# Side-chain swaps in a minibinder against a DUF982 domain-containing protein

Target, a DUF982 domain-containing protein (possibly one domain of it): MDRLQFIMPVRIVTEAGRPVTEIYDVEEALTFLQNWSGAPESPIYQRALNSCFAATIDQESADDARKAFMALARVSGILARDMSVPAGVLESETLPKPPGA

Starting minibinder, 86 residues: SPEAEKRAREADQISDIGLDLLDELIDLAEALAGKPEAEYKRKADELVDRSMAKARELGIDDIEAARKFFSAVKKEVRELWLRLSQ

This is the structural model for those sequences.
Amino acid sequence: MDRLQFIMPVRIVTEAGRPVTEIYDVEEALTFLQNWSGAPESPIYQRALNSCFAATIDQESADDARKAFMALARVSGILARDMSVPAGVLESETLPKPPGA
Amino acid sequence: SPEAEKRAREADQISDIGLDLLDELIDLAEALAGKPEAEYKRKADELVDRSMAKARELGIDDIEAARKFFSAVKKEVRELWLRLSQ
């Protein structure tokens, strides 16, 4: 697996009605961030951008960059729901089995 | 120069602490969505205080820079908490 590949893609929806965009690695995250239309002064945006750049020069891991990018997506309200396991945890009927099950 | 390298190291340390603070504050905002603002504020302030304590423990000289950054992070996540609480 490539050093910059995410262990799991980040799925985002930037506008209602647009298809889900899946971000598979640090380079795709950087492309998205460089076309970001939100507030460039946001410290959360700057953290995501800087963490992705740091990963490209091996100063942070791809997982660190993914976490920062996810945090931006969460606070911006663009994280796609189908990545949210708890949001549907299928209405609690698919909770992990207790140890005695 | 040695002084520039020290300032860069401190800025990196402040950023690392601030990123941990950001993660904790987002988790807090989600956990306390819809709860009274006083409860959210008290716990958010505790997290900032712990982050300031970490900065002092590391020997960071520019404590005002740390406080300014952590306060900005807290302010932005409070806006998230407000949106989640509606």

The binder meets a largely helical site. On its helix 1, L19, L22 and I26 rest against target R47, I44 and R74 respectively, while D27 and E30 form salt bridges with target R74. On helix 3, E76 hydrogen-bonds to target S42 and touches target I44, and L80 covers target V75.

All structures and outcomes here come from computation, not experiment. Each mutant carries swaps made in the working design, the best binder so far.

## 1. L19Y/F69R

Problem: What does L19Y/F69R do to the starting design?

Solution: The pair is predicted to weaken binding and is dropped. Beforehand, L19 lies against target R47 and F69 grazes target P43. The mutant cannot be placed reliably, and neither swap can be blamed alone.

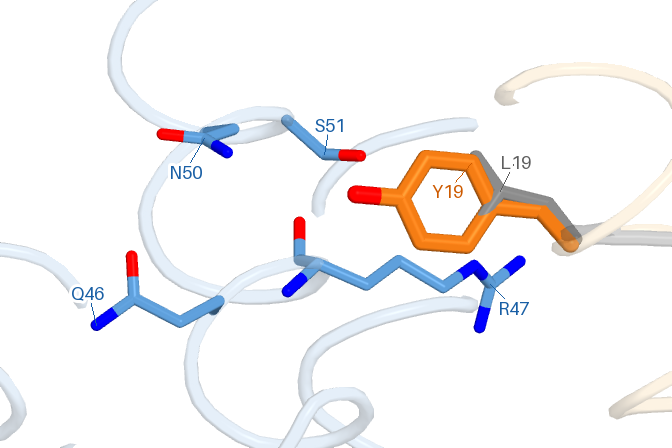
L19Y laid onto the earlier pose, with the old side chain gray, the new one orange and target Q46, R47, N50 and S51 blue. Here and below, any dashes link polar atoms that lie close in one sampled model; some don't hold up in repeat predictions, and the text doesn't count them.

## 2. D23I

Problem: How does D23I, trading an acid for a branched hydrocarbon, fare?

Solution: It is predicted to strengthen binding greatly and becomes the working design. D23 has no steady partner, whereas I23 lies against target K67, plausibly suiting the lysine's nonpolar stem. The pose shifts: binder S15 gains a backbone hydrogen bond to target R47, L19 reaches target A68, and D20 forms a salt bridge with target K67. The benefit probably includes this wider adjustment.

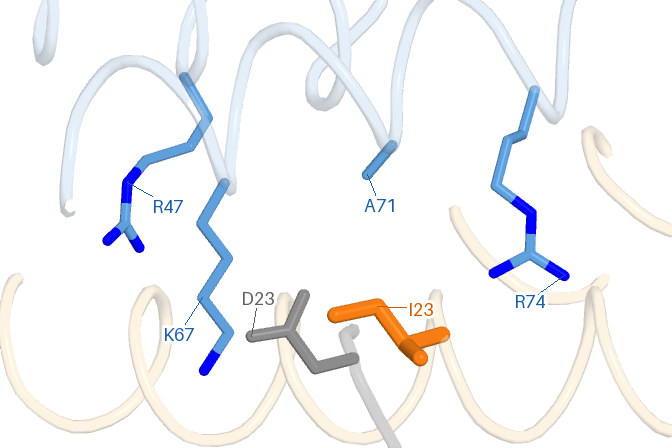
D23I with target R47, K67, A71 and R74.

## 3. I26F

Problem: What happens when I26F introduces an aromatic ring?

Solution: The mutant comes out far behind in the prediction, so I26 stays. Isoleucine nestles among target A71, R74 and V75, while phenylalanine yields no dependable pose. The ring may be too bulky for that space.

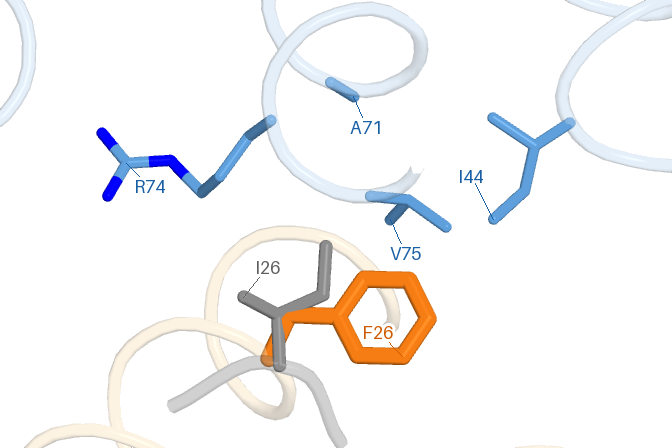
I26F with target I44, A71, R74 and V75.

## 4. E76I

Problem: How does removing a charge with E76I affect the complex?

Solution: Predicted binding is essentially unchanged, and E76 is retained. Glutamate hydrogen-bonds to target S42 and touches target I44; isoleucine contacts target P43 and I44. Added nonpolar contact may offset the lost bond.

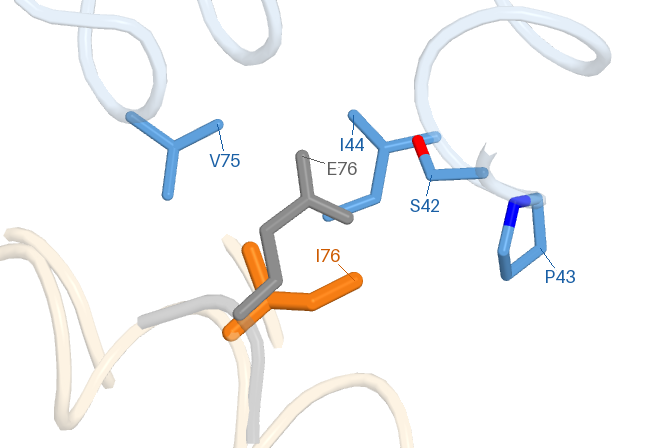
E76I with target S42, P43, I44 and V75.

## 5. D27W/R83H

Problem: What follows when D27W/R83H replaces two charged side chains with rings?

Solution: The pair is expected to reduce affinity sharply and is discarded. D27's salt bridge to target R74 and R83's hydrogen bond to the target V75 backbone both disappear. In a shifted pose, W27 meets target P98 and H83 finds no steady partner. Either loss could matter.

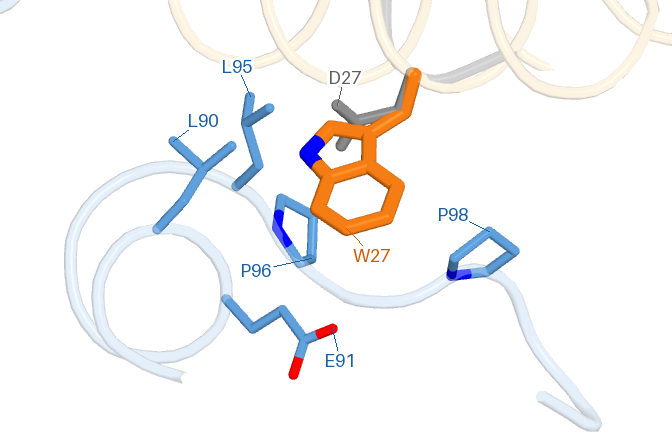
D27W with target L95, P96 and P98, the old binder laid onto the new pose.

## 6. E30Y

Problem: What is the effect of E30Y on helix 1?

Solution: This swap is predicted to destabilize the complex severely, so E30 remains. Glutamate forms a salt bridge with target R74, which tyrosine only brushes as the pose shifts. A neutral ring apparently cannot replace that charge pairing.

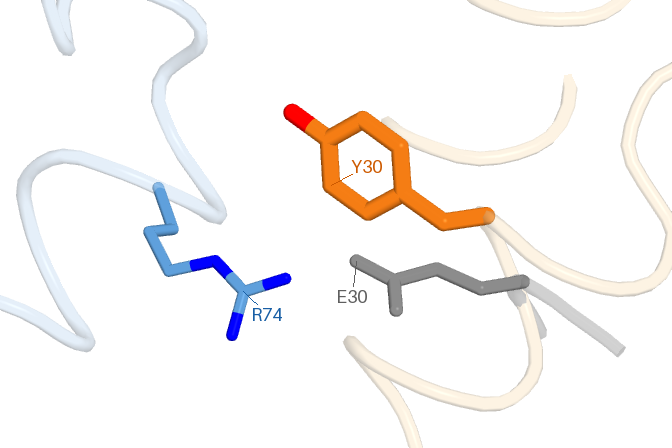
E30Y with target R74.

## 7. F69H

Problem: How does the smaller, more polar ring of F69H perform?

Solution: It comes out ahead in the prediction and joins D23I in the working design. F69 sits against target P43, whereas H69 only skims it. Binder A72 now meets that proline, and I26 loses contact with target A71. The smaller ring may let helix 3 settle differently, though these contacts do not clearly explain the gain.

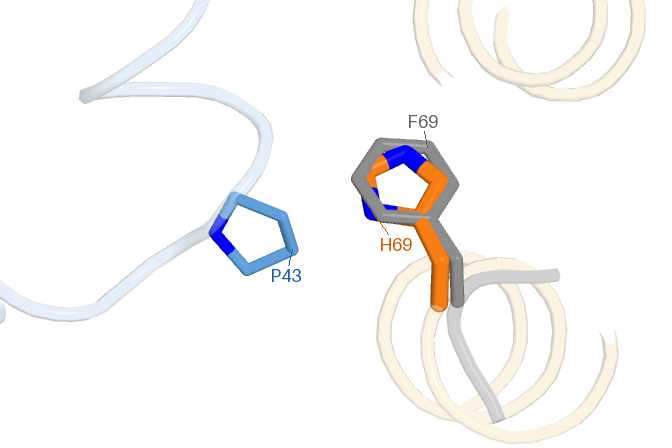
F69H with target P43.

## 8. R83F

Problem: What does R83F do near the binder's C-terminus?

Solution: It is predicted to weaken binding greatly and is set aside. R83 hydrogen-bonds to the backbone of target V75. Phenylalanine's side chain has no donor and lies against target P96 instead, apparently a poor exchange.

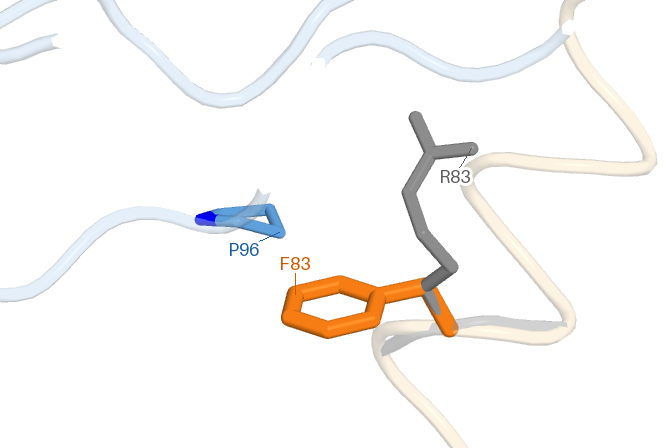
R83F with target P96, the old binder laid onto the new pose.

## 9. R83D

Problem: What if R83D reverses the charge there?

Solution: The reversal is expected to reduce affinity, so R83 stays. Aspartate loses the bond to target V75 and scarcely reaches target K97. Like the phenylalanine result, this suggests that the position needs a long hydrogen-bond donor.

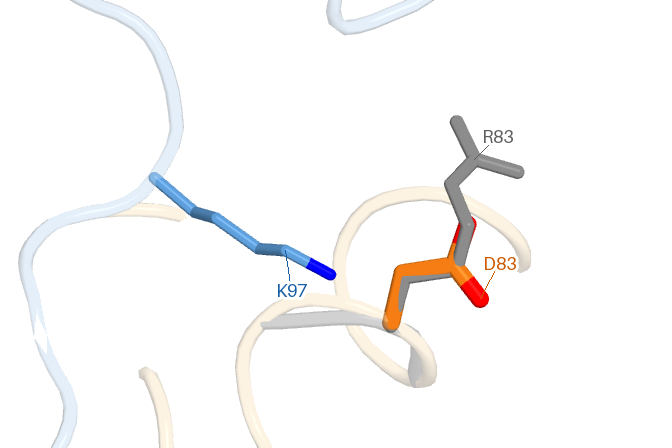
R83D with target K97, the old binder laid onto the new pose.

## 10. D27N

Problem: How does D27N, turning an acid into an amide, compare?

Solution: The prediction is about level, and the working design keeps D27. The salt bridge to target R74 becomes a hydrogen bond, while binder I26 regains target A71. A neutral polar partner for the arginine seems sufficient here.

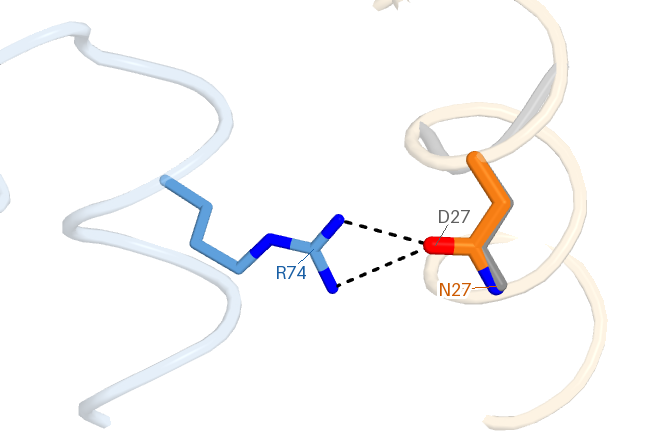
D27N with target R74, the old binder laid onto the new pose.

## 11. L19D/R83I

Problem: What results from the combination L19D/R83I?

Solution: Together the swaps are predicted to destabilize the complex greatly, and neither is kept. In the working design, L19 lies across target R47, K67 and A68, and R83 bonds to the target V75 backbone. The mutant has no trustworthy pose. Lost nonpolar surface, the missing donor or both could be responsible.

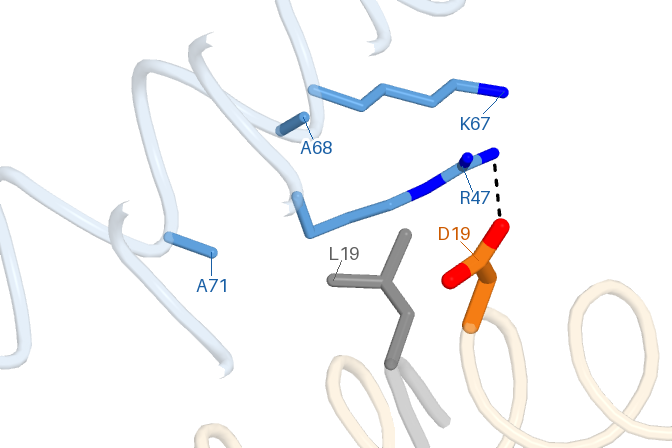
L19D with target R47, K67, A68 and A71.

## 12. S15L/L80Q

Problem: S15L/L80Q adds one leucine and removes another; how does it fare?

Solution: The prediction puts it far behind, leaving the working design unchanged. S15 hydrogen-bonds to target R47 through both backbone and side chain, and L80 covers target V75. The mutant's placement is uncertain. Removing the hydroxyl and putting an amide beside valine are both plausible costs, which this pair cannot separate.

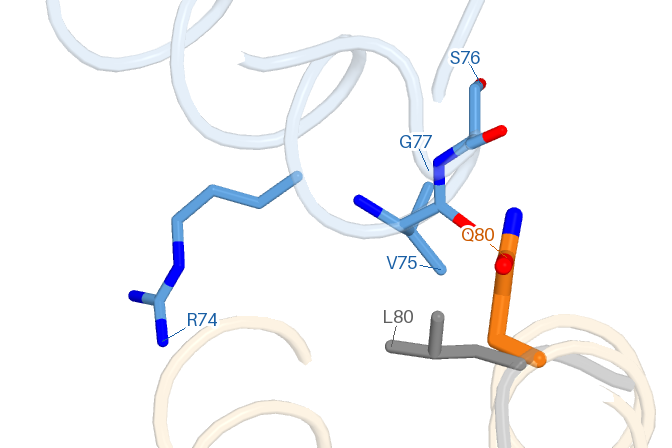
L80Q laid onto the earlier pose, with target R74, V75, S76 and G77.

## 13. D20Y

Problem: What does D20Y change?

Solution: Tyrosine is predicted to weaken binding, so D20 remains. The salt bridge with target K67 gives way to contact with target P98, and binder L19 and I23 also lose touch with the lysine. The acid may hold it where those nonpolar residues can reach it.

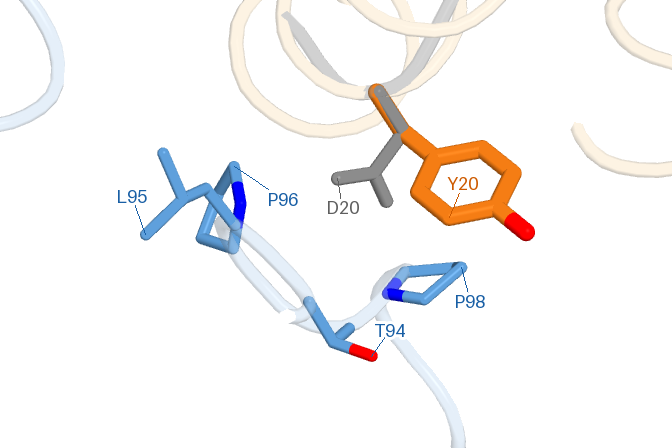
D20Y with target T94, L95, P96 and P98, the old binder laid onto the new pose.

## 14. L80P

Problem: How does the complex respond to L80P?

Solution: The swap is expected to reduce affinity steeply and is rejected. L80 rests on target V75, but no reliable arrangement emerges with proline. Lacking a backbone amide hydrogen, proline probably disturbs helix 3 as well as shrinking the nonpolar contact.

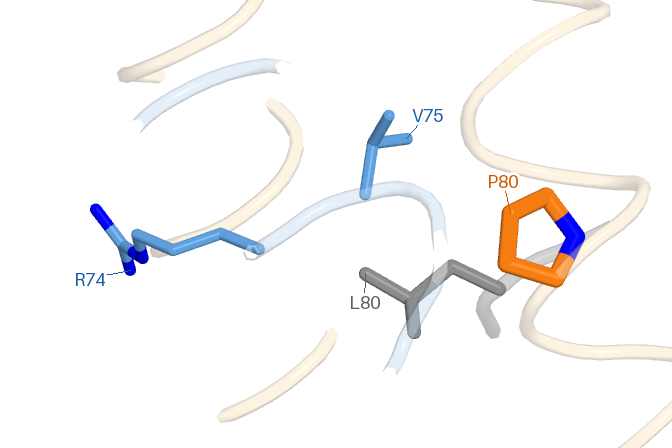
L80P laid onto the earlier pose, with target R74 and V75.

## 15. D20Y/I26Y

Problem: What comes of the two tyrosines in D20Y/I26Y?

Solution: This mutant comes out far behind in the prediction and is not carried forward. Before the swaps, D20 pairs with target K67 and I26 contacts target R74 and V75; afterward, the pose is unresolved. D20Y alone costs less, suggesting that I26Y adds a penalty, consistent with I26F.

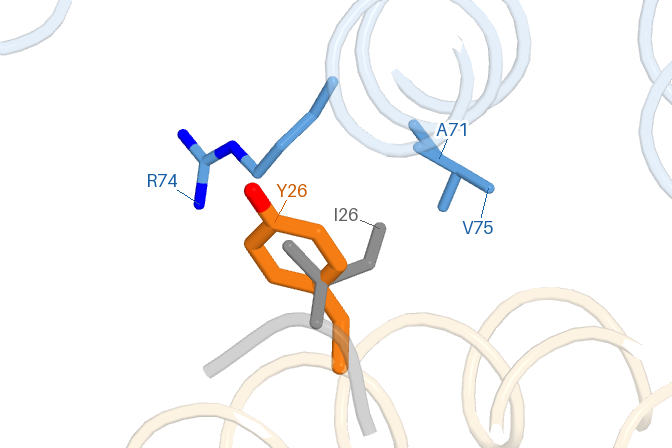
I26Y with target A71, R74 and V75.

## 16. R7K/L22A

Problem: What happens when R7K/L22A shortens two side chains on helix 1?

Solution: The pair is predicted to stabilize the complex, and both swaps enter the working design. Neither R7 nor K7 contacts the target steadily. L22 touches target I44, A71 and V75, while A22 keeps only I44. However, binder I26 regains target A71, and E76 gains contact with target V75 and a hydrogen bond to the target I44 backbone. Alanine may make room for its neighbors, although neither swap is tested alone.

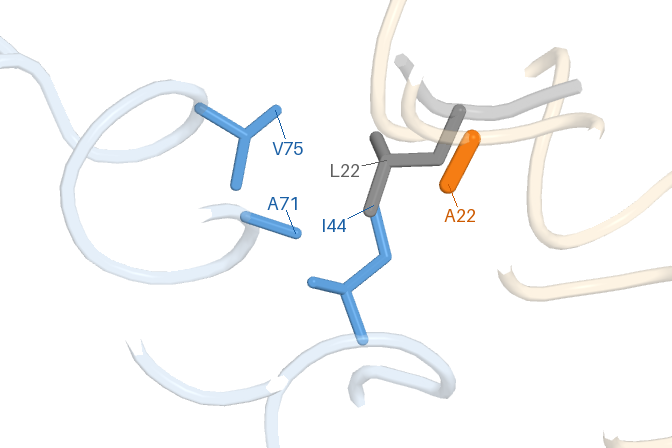
L22A with target I44, A71 and V75.

## The resulting design

The best design overall carries R7K/L22A/D23I/F69H. It comes out far ahead of the start in the prediction, with a confidently modelled interface.

Final sequence: SPEAEKKAREADQISDIGLDLAIELIDLAEALAGKPEAEYKRKADELVDRSMAKARELGIDDIEAARKHFSAVKKEVRELWLRLSQ

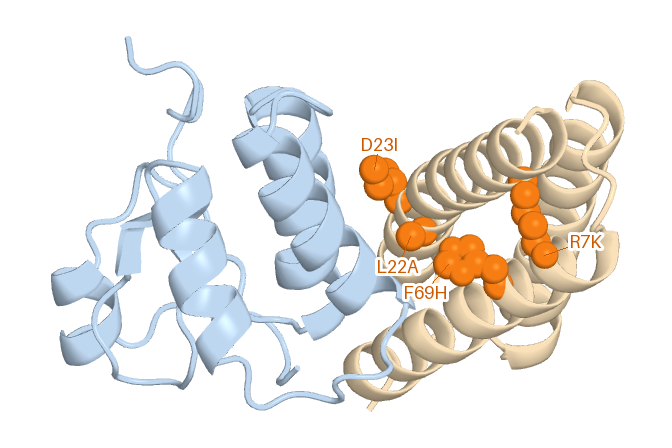
The whole final complex, with the target pale blue, the binder pale orange and side chains that differ from the start as orange spheres.

## What this target wants from a binder

On helix 1, the predictions favor aliphatic side chains bordered by polar partners for the target's basic residues. Binder L19 and I23 lie against target K67, with L19 also reaching target R47 and A68, and I26 fits among target A71, R74 and V75. Around them, binder S15 and D16 engage target R47, D20 pairs with target K67, and E30 with target R74. Position 27 accepts aspartate or asparagine, and alanine suits position 22, at least alongside R7K.

On helix 3, they favor nonpolar contact with target V75, supplied by V77 and L80, and arginine at 83 to reach that valine's backbone. Binder A72 and V73 cover target P43, with histidine preferred to phenylalanine at 69. Position 76 tolerates glutamate or isoleucine.

The predictions argue against aromatic rings at binder position 26, tyrosine in place of the acids at 20 or 30, proline at 80, and giving up the arginine at 83.